# A Strand and a Helix Against a Histidine Kinase Sensor Domain

## The surface to be covered

The binder covers a mixed patch of its target: one greasy, partly charged helix, the exposed backbone of a neighbouring strand, and several loops around them. The target is an N-terminal domain-containing protein from Acidobacteriota, annotated as a signal transduction histidine kinase of the osmosensitive K+ channel sensor type. The binder is a 63-residue miniprotein. Structures and outcomes here all come from computer prediction; no experiment has confirmed any of them.

Target sequence: MCPALLFGWKVGRMAHELRRKTPEECMLEVQAEEAALARKGHLKIFLGYASGVGKSYRMLDEARRRRERGQDVVVGAIQPQVPHEVEALLRKLEVIPLKNVAGGTAIDVDAVIRRHPAVCFVDGLAYNNPPGLRNPTRWQDVQELLAAGIKVIASINVQYVAELKDRIEAITGKRITETVPTSFIKSADEIEVVDAPPIEPTEWSLEEEAETLRRKERIAKLRELALLVAADVVDHQLNEYLECHGIRQHFGTYERILVCVTPRANIQEMLEEAQAVAEGFHGEVIVAYVKQPEISSENQSALDARLAVASAAGARIEILEGEDPAHALLDFARSRGITQLFVGHSQRGGLARLRASPLDKLIWEGHGMDVRVFPQ

Starting binder sequence: MSDDVSLTVRDGEIIISPLEGVIELVIRSLSGEISPELFRLAYRLYRRFARLVRRARRAARRR

Here is the predicted structure of the unmutated complex.
């Protein structure tokens, strides 16, 4: 049973309520929307993460539902051999035959444009076209369809996301020769992740059991990557929305961790946690020290040792200056789009007696980032 | 908790909406069941979007 917790927060204001627009502003917006529709189609991506995830089925079931609602839909590309269930869906749909050229097949872009459907479904976005065509790749064919004002619904496996190539090859052991750039995927207007659990073998041997476990681990890593790619798309949409409403701040898909180092910092724990967060989100770890005007030789040695640990771990080191360490940290963090600030906290001296500590300033004024405190 | 981000689970899908009615992420299980592992990952994304939305709300108050 799904652990279904129905979360339904009422929609609150996302910043401020939109101001009422003048009739002239409304007319200009409608004209701009009409011009955009005439020149560019809407892109939806179905994102999967393993063979047998069933992206083609999910995509074509969407095509069927749209046709039943009266939309003019066609299939522009589908893999040549499909399961019986997918074939049954295909029989209910209009298919634009692939163009045959020397070296293979490709989307018949001109035929799709001449047909001018409302929606074109494209399987296998990462496909490399045969040589000699005007577009070397299928995603570029899709760009052309979109530019002609045709909506495209396409599918891709996360293994073919160009930015992830090195990680995918490390996870799967397979060389990747077909990719789609992250910038194209982020341009999607909609994204849906398609998940299917692994099928358990019906017979077991010790060797088959070990291989099944390795496959499950691989699938779990790919699933997480697919969800991170989808989150990147949503982050992009959110940033575009915020720019339209005059809100400018760096909202990224990356966790950028700033670790504040002092001579007494527990640098090993802080770095391990920062790197764990950064690794899971293609993030960055920056280690910073705010220069103090008077530092003992003992504290300088302790600081140097901690900076050496950070440098050996591959962290970027920044030395900050400022009479108020909290403000120096906050200014740097904001300018670099830091999402999490890691700071140490001394428990010596009875903290209850002082209220204006640098830590209190960081927590109170750390708008737009999470502040995490580590005992020293 | 963030007031502007929703997570809904129904009929084999998880829907996370950082801006309800405007932006959503759909995660669909083809088996019709949402595994605890899938839910946990989706919940992490929900929390990530809640943080981003809170940051946006704080930034908007400064304008």
């Amino acid at each position: 049973m799904c652990p279904a917790l129905l979360f339904g927060w009422k929609v609150g204001r996302m910043a401020h309520e939109l101001r009422r627009k003048t009739p002239e502003e409304c007319m200009l917006e409608v004209q701009a929307e009409e011009a955009a529709l005439a020149r560019k189609g809407h892109l939806k991506i179905f994102l999967g993460y393993a063979s047998g995830v069933g992206k083609s089925y999910r995509m074509l079931d969407e095509a069927r539902r749209r046709r039943e609602r009266g939309q003019d839909v066609v299939v522009g590309a589908i893999q040549p051999q499909v399961p019986h269930e997918v074939e049954a869906l295909l029989r209910k749909l209009e298919v634009i035959p692939l163009k045959n050229v020397a070296g293979g097949t490709a989307i018949d872009v001109d035929a799709v444009i001449r047909r001018h459907p409302a929606v074109c479904f494209v399987d296998g976005l990462a496909y490399n076209n045969p040589p000699g065509l005007r577009n070397p790749t299928r995603w570029q064919d899709v760009q052309e369809l979109l530019a002609a004002g045709i909506k495209v619904i396409a599918s891709i496996n996360v293994q073919y996301v160009a930015e992830l190539k090195d990680r995918i090859e490390a996870i799967t052991g397979k060389r990747i020769t077909e990719t789609v750039p992250t910038s194209f995927i982020k341009s999607a207007d909609e994204i849906e992740v398609v998940d299917a659990p692994p099928i358990e073998p019906t017979e077991w041997s010790l060797e088959e059991e070990a291989e099944t476990l390795r496959r499950k681990e691989r699938i779990a890593k790919l699933r997480e990557l697919a969800l991170l790619v989808a989150a990147d798309v949503v982050d992009h949409q959110l940033n575009e929305y915020l720019e339209c409403h005059g809100i400018r701040q760096h909202f990224g898909t990356y966790e950028r961790i700033l670790v504040c180092v002092t001579p007494r910092a527990n640098i090993q724990e802080m770095l391990e946690e920062a790197q764990a967060v950064a690794e899971g989100f293609h993030g960055e770890v920056i280690v910073a020290y705010v220069k103090q005007p008077e530092i003992s030789s003992e504290n300088q040695s302790a600081l140097d040792a901690r900076l050496a640990v950070a440098s050996a771990a591959g962290a970027r080191i920044e030395i900050l200056e400022g009479e108020d360490p909290a403000h120096a940290l906050l200014d740097f963090a904001r300018s670099r789009g830091i999402t999490q600030l890691f700071v140490g906290h001394s428990q010596r001296g009875g903290l209850a007696r002082l209220r204006a500590s640098p830590l209190d300033k960081l927590i109170w004024e750390g708008h737009g980032m999470d502040v995490r405190v580590f005992p020293q | 908790m963030s007031d502007d981000v929703s997570l809904t689970v129904r009929d084999g899908e998880i829907i996370i909406s950082p801006l309800e009615g405007v932006i959503e992420l759909v995660i669909r299980s083809l088996s019709g069941e949402i595994s605890p592992e899938l839910f946990r990952l989706a919940y992490r994304l929900y929390r990530r979007f809640a943080r981003l939305v809170r940051r946006a709300r704080r930034a908007a108050r400064r304008r």

On the target, Ala230, Val234, Leu238 and Tyr241 offer a nonpolar helix face, with Arg223, Glu224 and Asp235 adding charge. The strand from Ile191 to Asp195 offers backbone hydrogen bonds, and Gly54 and Arg58 lie close by. The binder answers with a strand (Val22 to Arg28), a loop (Leu30, Ser31) and a long helix (from Glu37 onward).

Each round tried two changes together on the working design. Changes were carried forward only when the modelled interface improved; otherwise the next round began from the same working design.

## The strand edge and the start of the binder's helix

Round 1 combined T8V with R48H. The modelled interface improved, and both changes were carried forward. Thr8, on the binder's first strand, had no steady target contact, and neither did Val8. On the helix, Arg48 had hydrogen-bonded to the backbone of the target's Thr253 and packed against Thr253 and Phe281. His48 kept Phe281 and hydrogen-bonded to Asp235 instead. That new polar partner may have helped, but the pose also shifted, and T8V was not tested alone.

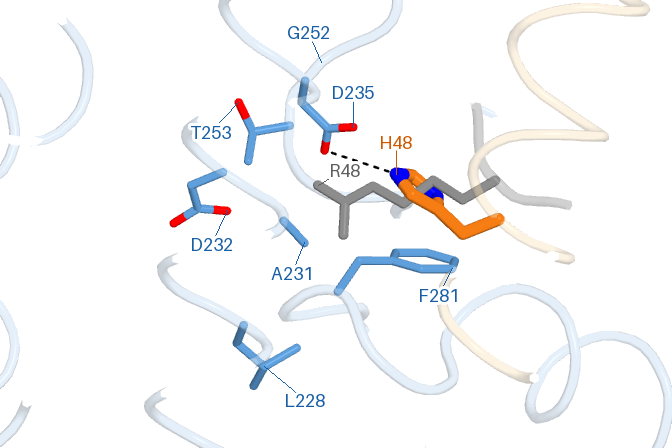
R48H with the target's Asp235, Thr253, Phe281 and nearby residues; the old side chain is gray, the new one orange and the target blue. Here and below, any dashes link polar atoms that lie close in one sampled model; the description keeps to bonds found in a majority of the models.

Round 2 paired R28W with L38F, and the modelled interface deteriorated sharply. Arg28, on the binder's strand, had formed a salt bridge with the target's Glu192 while lying against Arg58. Trp28 kept the backbone hydrogen bonds to Val193 and Asp195 and touched Arg58 and Val194, but it could not replace the salt bridge. Phe38, on the helix, reached more of the target than Leu38 had, adding Val193, Arg223 and Leu227 to Asp195. Losing a positive charge beside Glu192 is a likely cost, though the pose moved too.

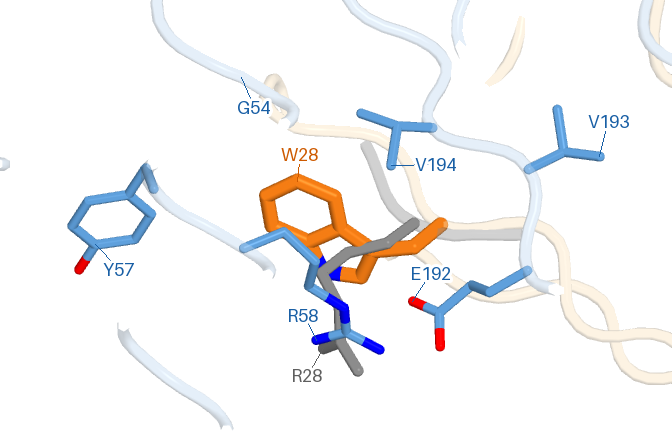
R28W with the target's Arg58, Glu192, Val193 and Val194.

Round 3 tried R28H with L38A. The modelled interface deteriorated again, less severely. His28 still touched Arg58 and Glu192 and kept its backbone hydrogen bonds, but the salt bridge was gone. Ala38 only grazed Asp195 and Arg223. As in the previous round, the lost charge pairing is a plausible cause, and the shortened side chain at 38 may have contributed.

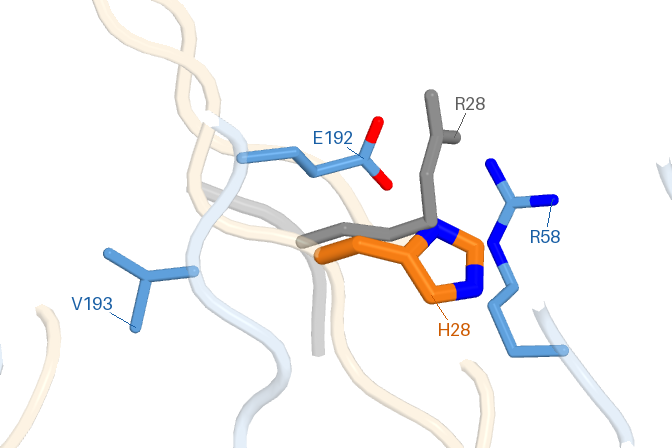
R28H with the target's Arg58, Glu192 and Val193.

In round 4, S31A and R44K left the modelled interface about where it was. Ala31, in the loop after the strand, packed against the target's Pro197 just as Ser31 had. On the helix, Arg44 gave up a salt bridge with Glu224, and Lys44 lay against Phe281 instead. One inference is that the Glu224 salt bridge contributed little.

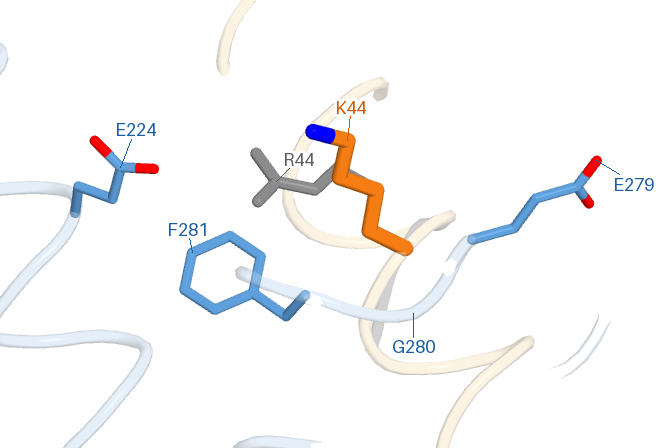
R44K with the target's Glu224, Glu279, Gly280 and Phe281.

Round 5 brought L38E and R62L, and the modelled interface deteriorated sharply: the prediction no longer settled on a reliable binding arrangement. Leu38 had packed against the target's Asp195, while Arg62, near the binder's end, had only grazed Gln249. Placing an acid beside Asp195 probably invites repulsion, although R62L cannot be ruled out as a contributor.

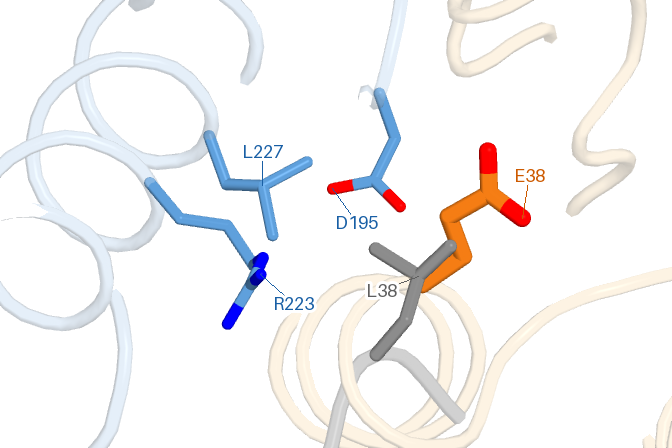
L38E, laid onto the earlier design's pose, with the target's Asp195, Arg223 and Leu227.

## Further along the binder's helix

Round 6 joined R51K to R55W, and the modelled interface deteriorated. Arg51 had made only glancing contact with the target, and Lys51 made none that lasted. Arg55 had packed against Phe251 and formed a salt bridge with Glu255; Trp55 held neither. The pose shifted, and the binder's Ile23 lost Leu238 while His48 lost Phe281. Trp carries no charge to pair with Glu255, which may be part of the explanation.

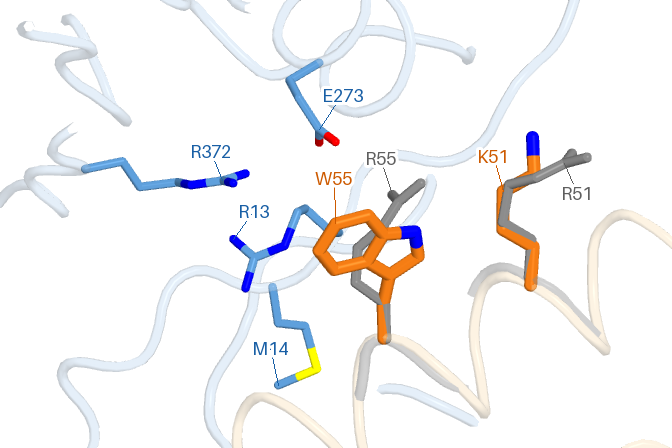
R55W and R51K, with the old binder laid onto the new pose, near the target's Arg13, Met14, Glu273 and Arg372.

Round 7 tested L38N and L52R. The modelled interface deteriorated, despite an impressive set of new contacts. Asn38 hydrogen-bonded to the target's Asp195. Leu52 had packed on Leu238; Arg52 kept that contact, touched Phe251, formed a salt bridge with Asp235 and hydrogen-bonded to Gln249. Elsewhere, though, the shifted pose cost Ile27 its contact with Val193 and Leu41 its contact with Arg223. The new polar contacts perhaps did not repay the disturbed packing.

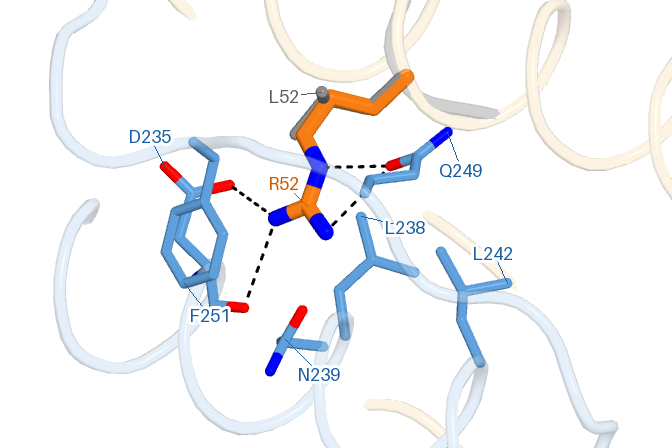
L52R, with the old binder laid onto the new pose, near the target's Asp235, Leu238, Gln249 and Phe251.

## The Gly54 loop contact and the middle of the strand

Round 8 combined V22I with L30K, and the modelled interface deteriorated. Val22, on the strand, exchanged contacts with the target's Ala4 and Trp9 for one with Tyr241 as Ile22. Leu30, in the loop, had packed on Gly54, Val194 and Ala196. Lys30 lost Val194 but gained Val53 and a hydrogen bond to the backbone of Gly52. A positive charge in the neighbourhood of Arg58 may have been unwelcome.

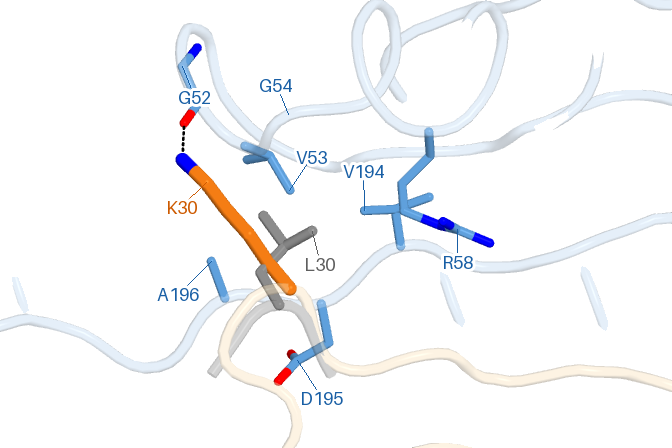
L30K with the target's Gly52, Val53, Gly54, Arg58 and Val194.

Round 9 introduced L25V and A56Q, and the modelled interface deteriorated sharply. Leu25, on the strand, had packed on the target's Ala230; the shorter Val25 touched Ile191 and Val234 instead. On the helix, Gln56 kept Ala56's contact with Leu242 and added Phe251. The pose shifted, separating the binder's Leu45 from Leu227 and Ala60 from Ile247. Extra bulk at 56 may have forced this, but the change at 25 is equally open to blame.

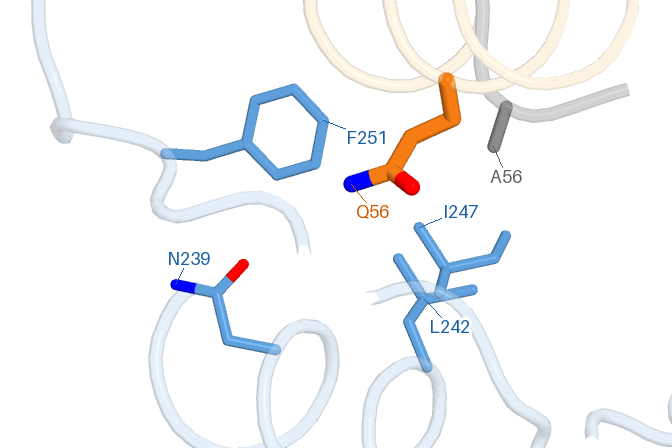
A56Q with the target's Asn239, Leu242, Ile247 and Phe251.

Round 10 set V26K beside S31Y, and the modelled interface was essentially unchanged. Lys26, on the strand, preserved Val26's contact with the target's Glu192 and its backbone hydrogen bond to Val193. Tyr31 kept Pro197 and added Ala196. Lys may be tolerated at 26 because its charge is opposite to that of Glu192.

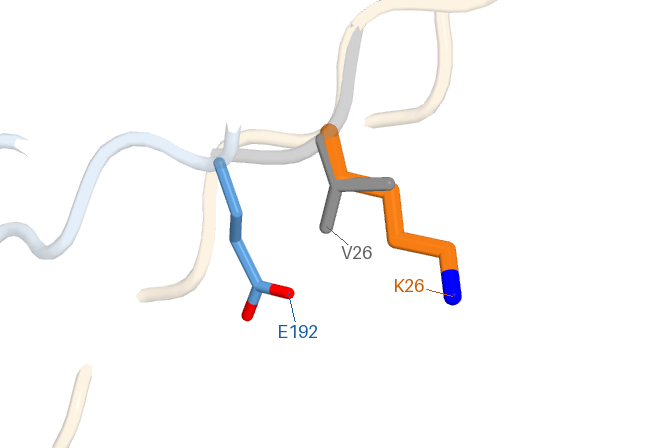
V26K with the target's Glu192.

Round 11 returned to the strand with V26I and S29Y. The modelled interface deteriorated sharply, and no dependable placement on the target emerged. Val26 had packed on Glu192 and bonded to Val193 through its backbone; Ser29 had only brushed Asp195. Val to Ile is a small change and Ser to Tyr a large one, but the contacts do not show which mattered.

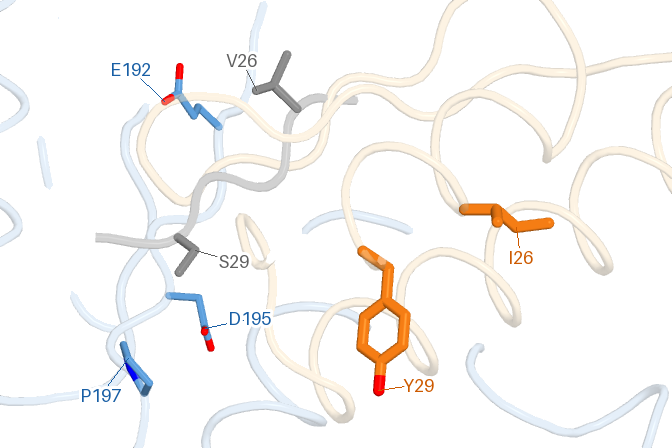
S29Y and V26I, laid onto the earlier design's pose, with the target's Glu192, Asp195 and Pro197.

## The Val234 face and its surroundings

Round 12 paired P18L with F49W. The modelled interface improved, and both changes joined the working design. Pro18, on the binder's second strand, had packed on the target's Val234; Leu18 reached Leu238 as well. Phe49, on the helix, had packed on Ala231 and Val234, and Trp49 kept both while hydrogen-bonding to Asp235. Some contacts went the other way, with His48 losing Asp235 and Arg55 losing Phe251. Larger nonpolar side chains suit this greasy face, a reasonable inference that still leaves the credit undivided.

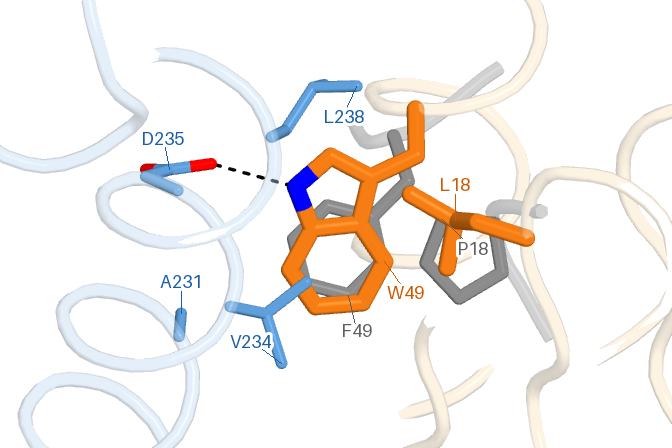
F49W and P18L with the target's Ala231, Val234, Asp235 and Leu238.

Round 13 tried V22L and L30H, with no real change in the modelled interface. Leu22 kept Tyr241 but lost the target's Phe7. His30 gave up Val194 and Ala196, kept Gly54, and gained Tyr57 and a hydrogen bond to Arg58. The backbone bond from residue 30 to Asp195 survived. These gains and losses may simply have balanced.

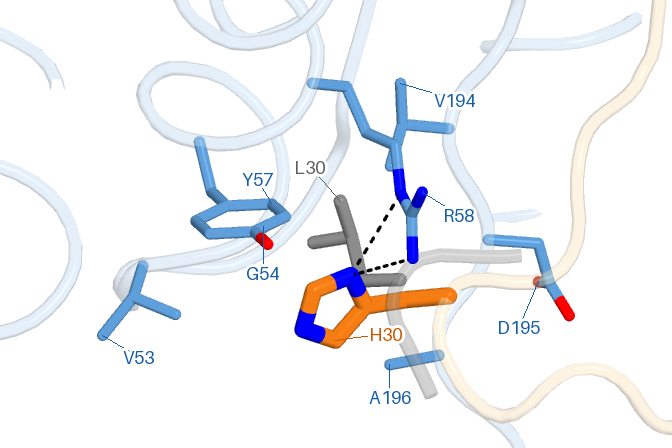
L30H with the target's Gly54, Tyr57, Arg58, Val194 and Asp195.

Round 14 tested V26M with A56V. The modelled interface deteriorated sharply, and the binder again lost any trustworthy position. Val26 had contacted Glu192 and Val193, and Ala56 had packed on Leu242. Both replacements are nonpolar and larger, but the contacts do not explain so large a drop.

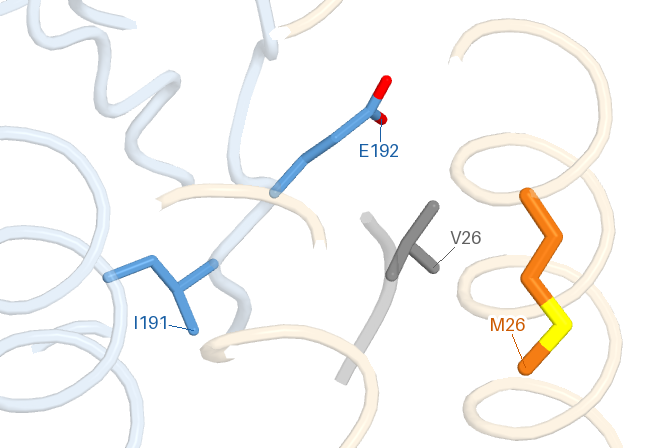
V26M, laid onto the earlier design's pose, with the target's Ile191 and Glu192.

Round 15 put L30V together with A60F, and the modelled interface held steady. The smaller Val30 lost Val194 but kept Gly54, Ala196 and the backbone bond to Asp195. Phe60, late in the helix, packed on the target's Ile247 as Ala60 had. The added aromatic bulk brought no new partner, which may be why it brought no gain.

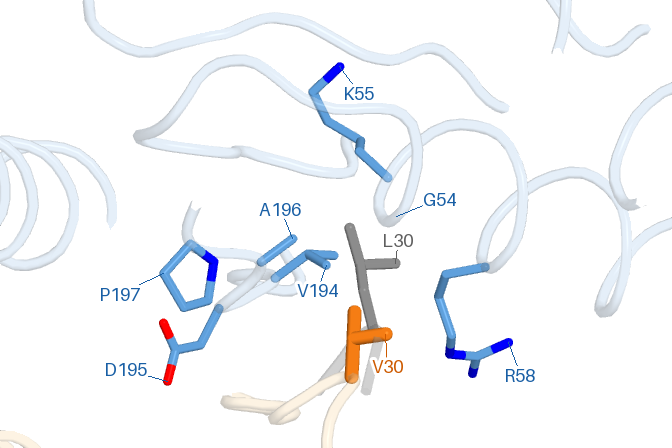
L30V with the target's Gly54, Arg58, Val194, Asp195 and Ala196.

Round 16 combined L30E and R44L, again leaving the modelled interface about the same. Glu30 stayed on Gly54 and Val194, exchanged Ala196 for Pro197, and kept the backbone bond to Asp195. Arg44 had merely grazed Gly280 and Phe281, whereas Leu44 packed on Phe281. Nonpolar Leu is a natural neighbour for Phe, but any benefit was too small to show.

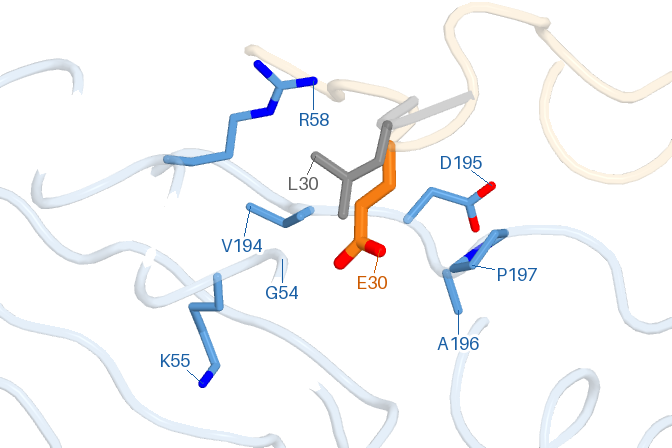
L30E, with the old binder laid onto the new pose, near the target's Gly54, Arg58, Val194, Asp195 and Pro197.

Round 17 brought I23V and L25M, and the modelled interface deteriorated. On the strand, the shorter Val23 kept the target's Val234 and Gln237 but lost Leu238. Met25 held Ala230 and added Leu227. The binder's Glu37 also lost its salt bridge with Arg223. Reduced nonpolar reach at 23 is one plausible cause, though L25M could share it.

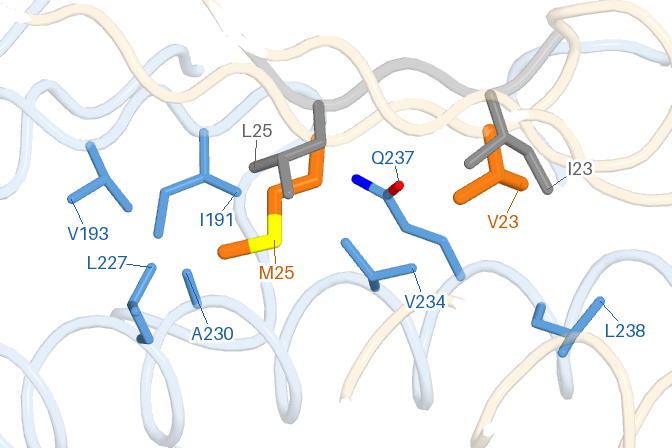
L25M and I23V with the target's Leu227, Ala230, Val234, Gln237 and Leu238.

## The final design

The best design was the one that emerged from round 12, carrying T8V, P18L, R48H and F49W. Its modelled interface was a large improvement over the starting design's, and its predicted placement was confident.

Final binder sequence: MSDDVSLVVRDGEIIISLLEGVIELVIRSLSGEISPELFRLAYRLYRHWARLVRRARRAARRR

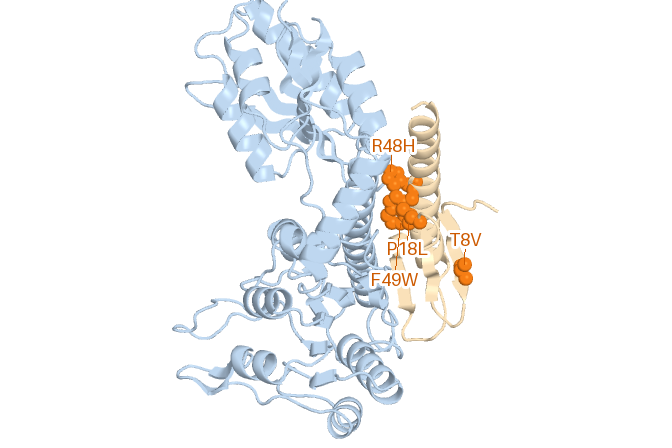
The whole final complex, with the target pale blue, the binder pale orange and the side chains that differ from the start shown as orange spheres.

## What this target wants from a binder

The predictions favor a nonpolar core against the target's helix from Leu227 to Leu242. Leu18, Ile23, Leu25 and Trp49 supply it, with Trp49 also reaching Asp235. Shortening Ile23 or altering Leu25 accompanied losses, always in combination with another change. Leu52 is best left nonpolar, and Ala56 small, since both larger replacements there came with sharp declines.

Along the target's strand, backbone pairing needs support from the right side chains. Arg28 suits Glu192, and neither Trp nor His replaced it well. Position 26 accepted Lys, but Ile and Met appeared in rounds where the pose was lost. Leu38 is worth keeping beside Asp195: Phe, Ala, Glu and Asn all came with a worse interface, though never alone.

Other positions are more forgiving. Position 30 accepted His, Val and Glu, while Lys came with a decline; position 31 accepted Ala and Tyr; and position 44 accepted Lys and Leu. His48 belongs to the favored combination, though its separate value is unknown. Above all, the predictions warn against counting new contacts as gains when the rest of the interface has to move to make them.